A glutamate on an exposed helix sat at the center of this site, flanked by other acidic residues and met by arginines and tyrosines from the binder. The target was fructose-6-phosphate aldolase from Enterococcus faecium, and the binder was a nanobody. All structures and binding outcomes here were predicted by computer, and none was measured.

Target sequence: MEFMLDTINLEAIRKYQKILPVAGVTSNPSIVKQAGKIDFFAQMKEIKKTIGQASLHGQVVGQTTEEMLEDAQTIVQQLGQETFIKIPVNEAGLAAIKQLKQANYRITATAIYTEFQGYLAIAAGADYLAPYY

Starting nanobody: EVQLVESGGGLVQAGGSLRLSCAASGRTDSLVRMGWFRQAPGKERTFVARIYLDIDTTYYADSVKGRFTISRDNAKNTVYLQMNSLKPEDTAIYYCAAREAISLTSYKDYWGQGTQVTVSS

The two are predicted to dock like this:
């Protein structure tokens, strides 16, 4: 069982790491929008320093395949190659996953509402699935 | 700041070839894509080709597919446009463009000054 924290708040992360087996920290479009553009990556870099071996997952905010490719490159340039790129499973997202996996990016597929979407994400090459609940 | 310098334009007969170059300098390590646009006299600037520098994905306008090829150098500071089977309608000023990532959904675009390509009958 993997506990994933969906926050960019450092104090919350430090608190929960002391009491839960946190496997990773993830963001979503609402958190990115609220954090402000420049402060978001500065905060994520501090989170990366804090979380040790836990994984860091950054979600793309673009709606088209090309926008998602831009976001993925930005995330990796800012946070490093080991960062998982969270991509929603829709037509544009599946195309982005396929292209990013050819470039050896790490992918977490999200916004999965059906078993079929899960199979499509696996077939596109996603490394992890994050079902929507 | 990023600066873009195009080169390689000129006059060529229809059916001929040219190779354009665009060298980026300054803060180039945050560039996510580079590409080419063109503007014919009295027309709007239109997309020609682009490459996503870290993943090498390329896109082309339908009017140039199969004739033009975009590529980049190993340092990801220079992109090239190989233009083959040139037609008079390819006559335009060709502009290099680059996109710098500031944050997610926040990008800055840079443009070169352009290089003239003239294709004669």
């Amino acid at each position: 069982m993997e506990f994933m924290l969906d926050t960019i708040n450092l104090e919350a992360i430090r608190k929960y790491q002391k009491i839960l087996p946190v496997a990773g920290v993830t963001s979503n479009p609402s958190i990115v929008k609220q954090a402000g553009k420049i402060d978001f990556f500065a905060q994520m870099k501090e989170i990366k320093k804090t979380i040790g071996q836990a994984s860091l997952h950054g979600q793309v905010v673009g709606q088209t395949t090309e926008e998602m490719l831009e976001d993925a490159q930005t995330i990796v340039q800012q946070l490093g190659q080991e960062t998982f790129i969270k991509i929603p499973v829709n037509e544009a997202g599946l195309a982005a996953i396929k292209q990013l996996k050819q470039a050896n990016y790490r992918i977490t597929a999200t916004a999965i509402y059906t078993e079929f979407q899960g199979y499509l994400a696996i077939a596109a090459g996603a490394d992890y699935l994050a079902p929507y609940y | 700041e990023v600066q873009l310098v195009e080169s390689g334009g000129g006059l060529v007969q229809a059916g001929g070839s040219l190779r354009l170059s665009c060298a980026a300098s300054g803060r180039t390590d945050s560039l996510v894509r580079m590409g080419w646009f063109r503007q014919a006299p009295g027309k709007e600037r239109t997309f020609v080709a682009r490459i996503y520098l870290d993943i090498d994905t390329t896109y082309y306008a339908d009017s140039v597919k199969g004739r033009f090829t975009i590529s980049r150098d190993n340092a990801k500071n220079t992109v090239y446009l190989q233009m083959n089977s040139l037609k008079p309608e390819d006559t335009a000023i060709y502009y290099c463009a680059a996109r710098e990532a500031i944050s997610l959904t926040s990008y800055k675009d840079y443009w070169g000054q352009g290089t003239q390509v003239t294709v004669s009958s």

Numbering runs sequentially along each chain, without an antibody scheme. The binder's loops, CDR1, CDR2 and CDR3, gathered around the target helix bearing that glutamate, Glu70. Each variant was made from the running best, initially the starting nanobody.

The first variant combined L53I, Y59W and A101G. In the binder, Leu53 had grazed target Gln73, Tyr59 had rested on target Glu66, and Ala101 had lain against target Thr74. This variant was predicted to engage the target far less strongly than the running best did. It had no reliable bound structure. A bulkier ring or a loop loosened by glycine might have been responsible, but the effects could not be separated.

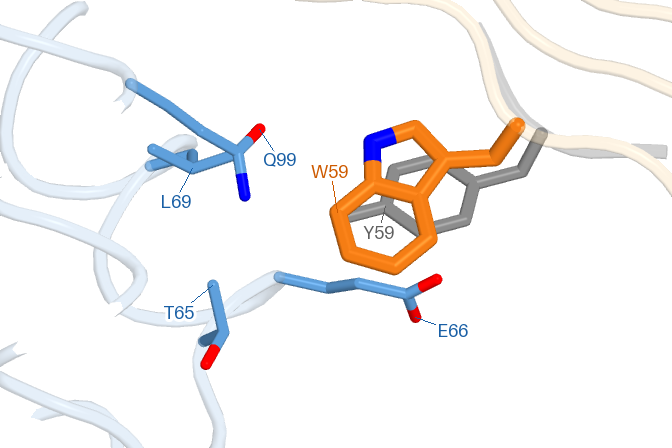
Y59W near target Glu66, Leu69 and Gln99, with the old side chain gray, the new one orange and target residues blue. The close-ups each come from a single predicted structure, whose polar contacts are dashed; the text follows the consensus of the predictions, so the two can differ.

D54L, I55Y and T57L altered CDR2. Asp54 had hydrogen-bonded to target Gln73 and Gln77, Ile55 had nestled among target Leu69, Leu100, Ala103 and Tyr105, and Thr57 had hydrogen-bonded to target Gln99. The binder carrying these changes fell far short of the running best in modelled binding. Its placement was uncertain. Leucine cannot make side-chain hydrogen bonds, and tyrosine may have crowded the hydrophobic patch.

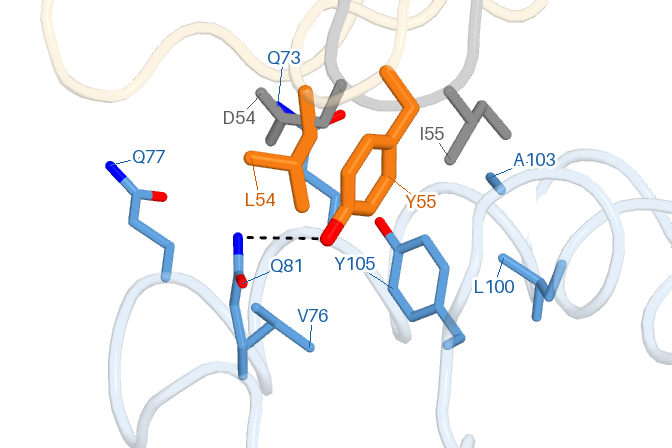
I55Y and D54L beside target Gln73, Gln77, Leu100 and Tyr105.

Y107W enlarged a CDR3 tyrosine that had leaned on target Glu70 and hydrogen-bonded to the side chain and backbone of target Asp71. Predicted affinity following this change turned out much lower. No dependable complex emerged. Tryptophan is aromatic but lacks the hydroxyl, so it probably could not reproduce those bonds.

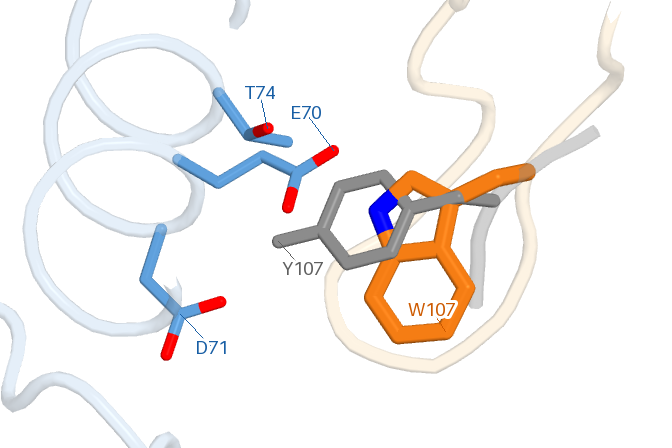
Y107W beside target Glu70, Asp71 and Thr74.

R50S, R99L and S103G came together. The binder's Arg50 and Arg99 had formed salt bridges with target Glu66 and Glu70, respectively, while its Ser103 had touched target Lys37. There was reason to expect that these changes made binding far weaker. The new contacts could not be established, but removing positive charges opposite an acidic surface was a plausible cause.

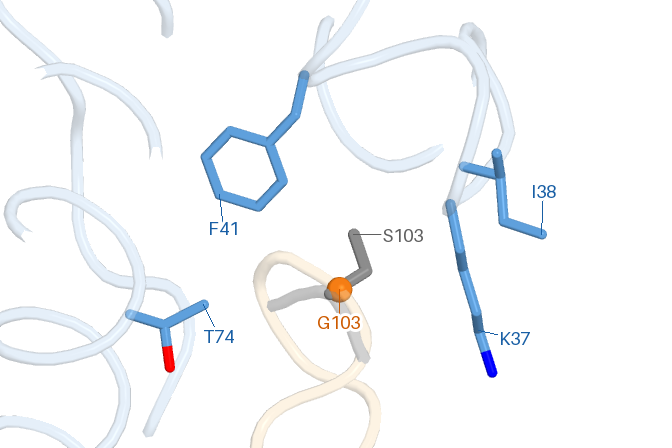
S103G, laid onto the earlier design's pose, near target Lys37, Phe41 and Thr74.

Next came R33Y, D54N and S106D. The binder's Arg33 had paired with target Glu70, Asp54 had bonded to target Gln73 and Gln77, and Ser106 had lacked a lasting partner. This variant was computed to engage the target much less strongly than the running best did. It found no convincing orientation. Losing a salt bridge while adding an aspartate may have suited the acidic site poorly, although no change was isolated.

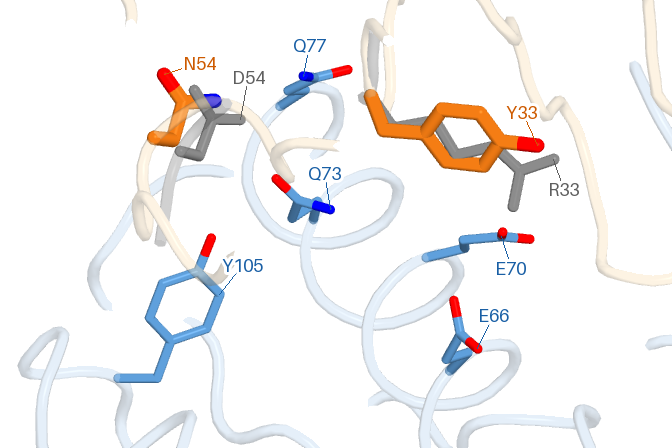
D54N and R33Y, laid onto the earlier design's pose, near target Glu70, Gln73 and Gln77.

S30I replaced a CDR1 serine that had only brushed target Gln77. With isoleucine there, the binder greatly underperformed the running best in predicted binding. No trustworthy pose remained, and the serine's faint contact did not explain so large an effect.

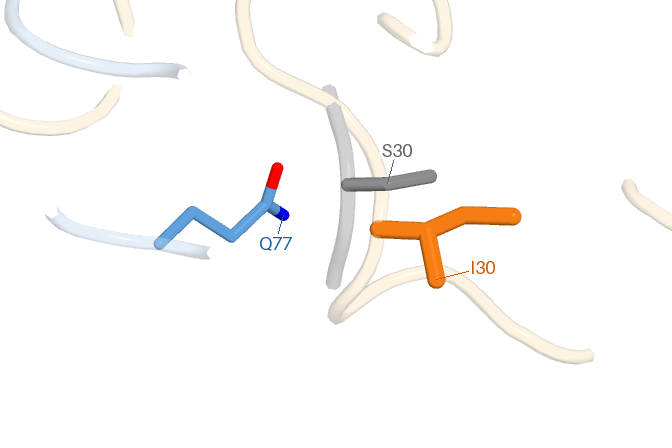
S30I beside target Gln77.

Y107L put an aliphatic side chain in place of the binder tyrosine that had met target Glu70 and Asp71. Computed affinity turned out far lower. The binder could not be placed reliably. Leucine and tryptophan had now fared alike, suggesting that these target carboxylates needed a suitably placed polar group more than hydrophobic bulk.

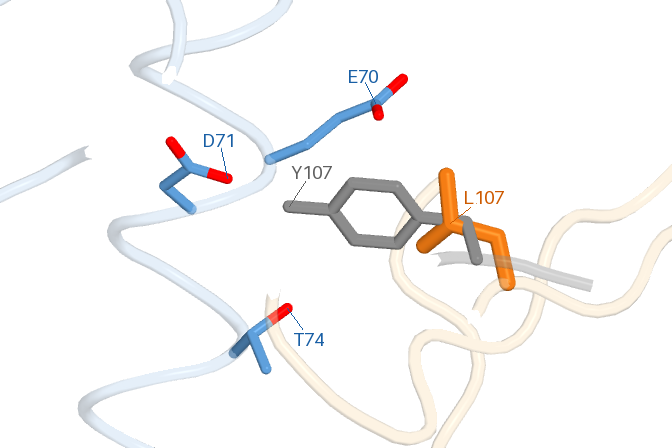
Y107L beside target Glu70, Asp71 and Thr74.

R50S, this time alone, shortened the binder residue that had bridged to target Glu66. The calculation gave reason to expect far weaker binding. The bound arrangement was unresolved, but serine presumably lacked both the reach and the charge to hold the glutamate. This change sufficed for a large loss, leaving the individual effects of R99L and S103G unknown.

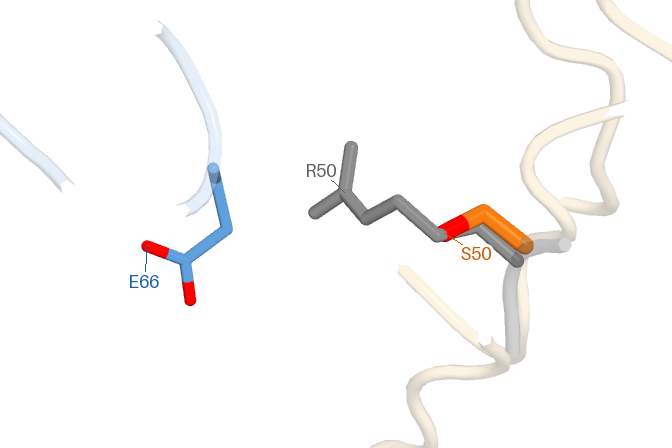
R50S opposite target Glu66.

S30Y returned to the binder serine at the fringe of target Gln77. The S30Y variant was predicted to engage the target more strongly than the running best did. Tyrosine now lay against Gln77. Its long, flat side chain may have covered the glutamine in a way that the shorter, beta-branched isoleucine could not. S30Y was carried forward.

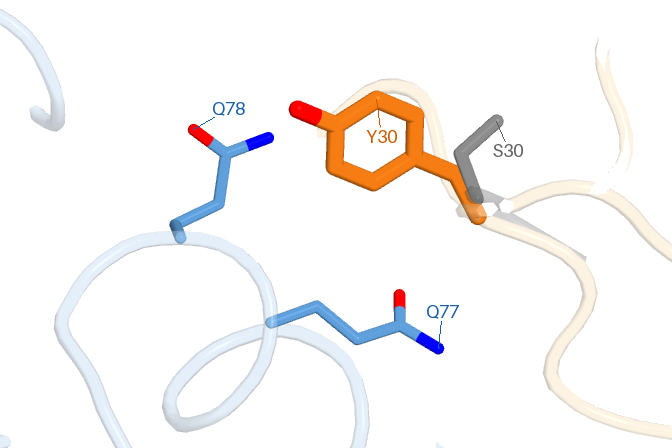
S30Y beside target Gln77 and Gln78.

Y30D, V32I and S103G followed. The binder's Tyr30 had covered target Gln77, Val32 had touched target Gln73 and made a backbone hydrogen bond to it, and Ser103 had by now only skimmed target Phe41 and Thr74. This binder underperformed the running best in modelled binding. Asp30 scarcely reached Gln77, Ile32 added contact with target Glu70 but lost the hydrogen bond, and Gly103 remained peripheral. Binder Asp54 also lost its bond to Gln77, and Thr57 its contact with target Leu69. A looser hold on the glutamines probably contributed.

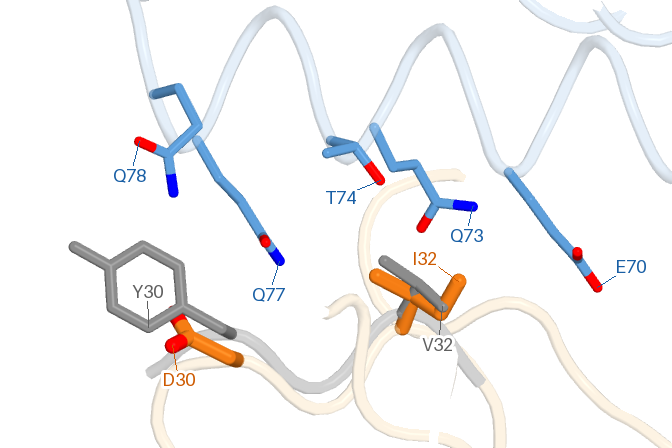
V32I and Y30D near target Glu70, Gln73 and Gln77.

Y52R, D54N and I55V all lay in CDR2. Tyr52 had stretched along the target helix, hydrogen-bonding to its Glu66 and Glu70, while Asp54 had held target Gln73 and Gln77, and Ile55 had occupied the hydrophobic patch. Predicted affinity following these changes turned out much lower. No credible pose was available to show why. Losing the ring and shortening the isoleucine may have cost more packing than a favorable charge could repay.

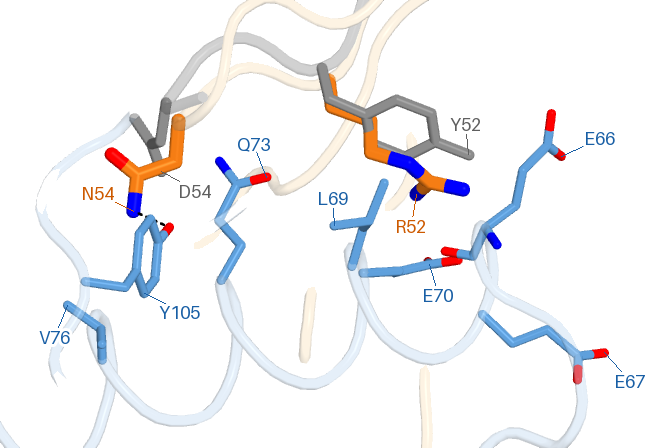
Y52R and D54N near target Glu66, Leu69, Glu70 and Gln73.

L53V trimmed the binder leucine that had lightly touched target Gln73. There was reason to expect that it made binding weaker. Valine nevertheless gained a backbone hydrogen bond to Gln73, so the contacts did not account for the result. The running best still carried only S30Y.

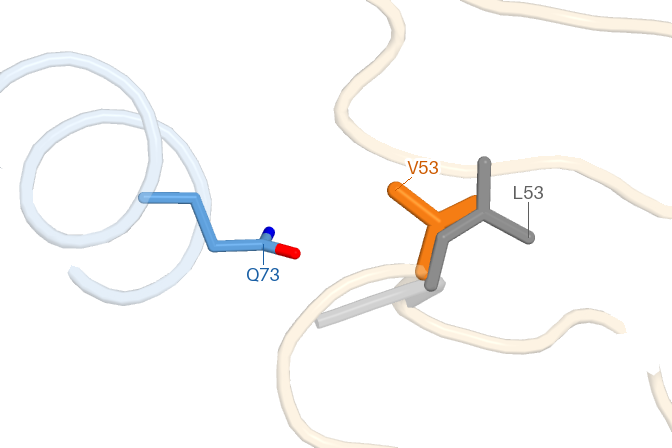
L53V beside target Gln73.

L53V was then combined with T57V and Y107K. The binder's Leu53 had grazed target Gln73, Thr57 had touched target Leu69 and bonded to target Gln99, and Tyr107 had rested on target Glu70 while bonding to target Asp71. This variant was computed to engage the target more strongly than the running best did, and all three changes were kept.

Lys107 formed salt bridges with Glu70 and Asp71, Val57 fitted against Leu69 and Gln99, and Val53 again made its backbone bond. Elsewhere, binder Val32 reached target Glu70 and binder Tyr59 bonded to target Gln99. Binder Ala101 traded packing for a backbone bond to target Thr74, while binder Tyr52 lost its bond to Glu70. Since L53V alone had been unfavorable, the gain probably came from the other changes or from the combination. Lysine offered a complementary charge that tryptophan and leucine had lacked, but it was never tested alone.

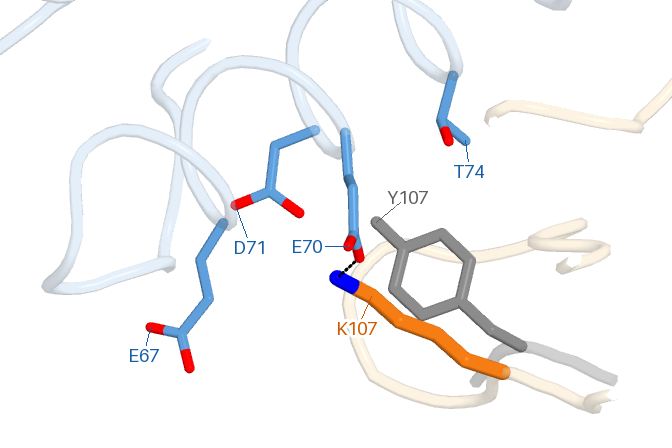
Y107K among target Glu67, Glu70, Asp71 and Thr74.

D29L replaced a CDR1 aspartate that had made only glancing contact with target Gln77. The binder carrying it roughly matched the running best in predicted binding. Leucine was just as marginal a contact, suggesting that this position contributed little. The change was not kept.

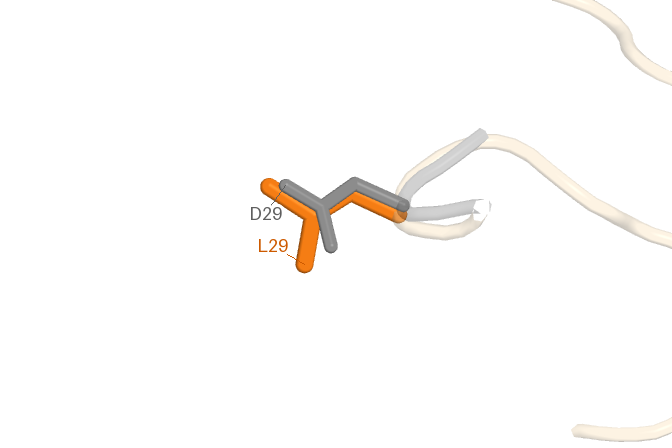
D29L, with no target residue close enough to be drawn.

D54E, I55L and I102G were tried together. The binder's Asp54 had bonded to target Gln73 and Gln77, Ile55 had filled the patch containing target Ala103, and Ile102 had made a backbone hydrogen bond to target Gln78. Modelled affinity turned out lower. Those hydrogen bonds survived, and Glu54 added packing against Gln77, but Leu55 no longer reached Ala103. Binder Tyr52 and Val57 also lost their packing against target Gln73 and Leu69, respectively. Even conservative replacements may have disturbed the fit of CDR2, though the glycine could also have loosened CDR3.

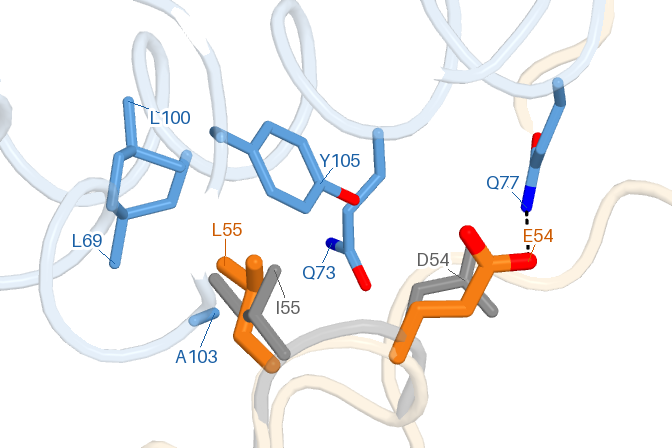
I55L and D54E near target Leu69, Gln73, Gln77 and Ala103.

Y52H altered the binder ring that had spanned target Glu66, Leu69, Glu70 and Gln73 and hydrogen-bonded to Glu66. Binding was expected to be weaker with this change. Histidine kept that bond and added one to Gln73, but stopped packing against Leu69 and Gln73. Binder Tyr30 gained contact with target Gln78, whereas binder Asp54 lost its hold on Gln73 and binder Tyr59 its bond to target Gln99. The smaller ring probably covered the helix less well and supported its neighbors less firmly.

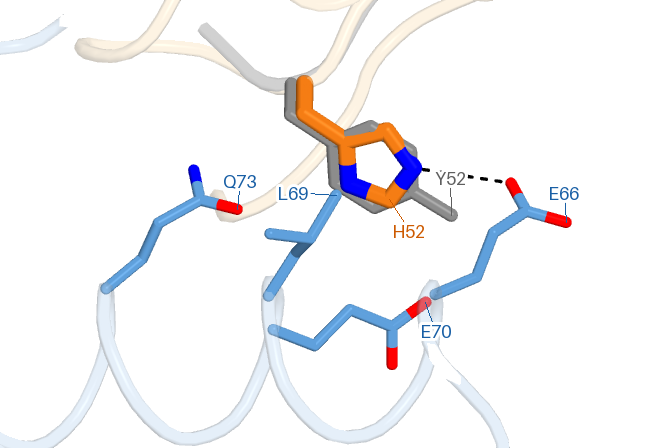
Y52H beside target Glu66, Leu69, Glu70 and Gln73.

V32Y enlarged a CDR1 valine that had sat against target Glu70 and Gln73, with a backbone bond to the latter. The V32Y variant was predicted to engage the target far less strongly than the running best did. It yielded no reliable complex. Space here was probably limited, consistent with the loss of the backbone bond in the earlier variant containing Ile32.

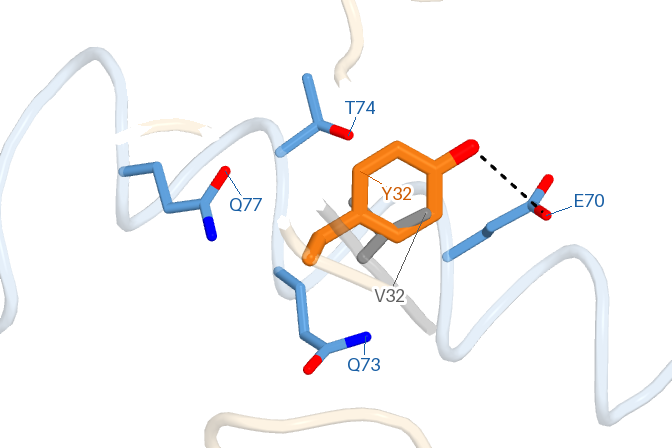
V32Y near target Glu70, Gln73, Thr74 and Gln77.

The best design overall carried S30Y, L53V, T57V and Y107K. Its predicted binding was far better than that of the starting nanobody, although confidence in its modelled interface was only moderate.

Final nanobody: EVQLVESGGGLVQAGGSLRLSCAASGRTDYLVRMGWFRQAPGKERTFVARIYVDIDVTYYADSVKGRFTISRDNAKNTVYLQMNSLKPEDTAIYYCAAREAISLTSKKDYWGQGTQVTVSS

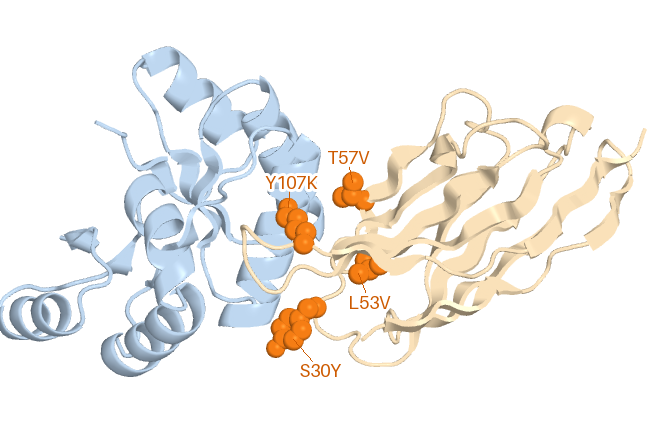
The final complex, with the target pale blue, the binder pale orange and side chains that differ from the start as orange spheres.

The predictions favored positive side chains facing the target's acidic patch: binder Arg50 at target Glu66, binder Arg33 and Arg99 at target Glu70, and binder Lys107 between target Glu70 and Asp71. Of these, only Arg50 had its importance isolated. They also favored tyrosine at binder position 52 to cover the helix, and at position 30 near target Gln77.

Around that core, the preferred binder had a compact Val32 against target Gln73, Asp54 bonding to target Gln73 and Gln77, and aliphatic Ile55 and Val57 around target Leu69. Its Leu104 lay among target Phe41, Val61 and Ile75, but was never varied. The single changes to avoid were serine at binder position 50, tryptophan or leucine at 107, isoleucine at 30, tyrosine at 32, histidine at 52 and, on its own, valine at 53. An added hydrogen bond did not ensure better predicted binding, which appeared to depend on complementary charge together with a close fit along the helix.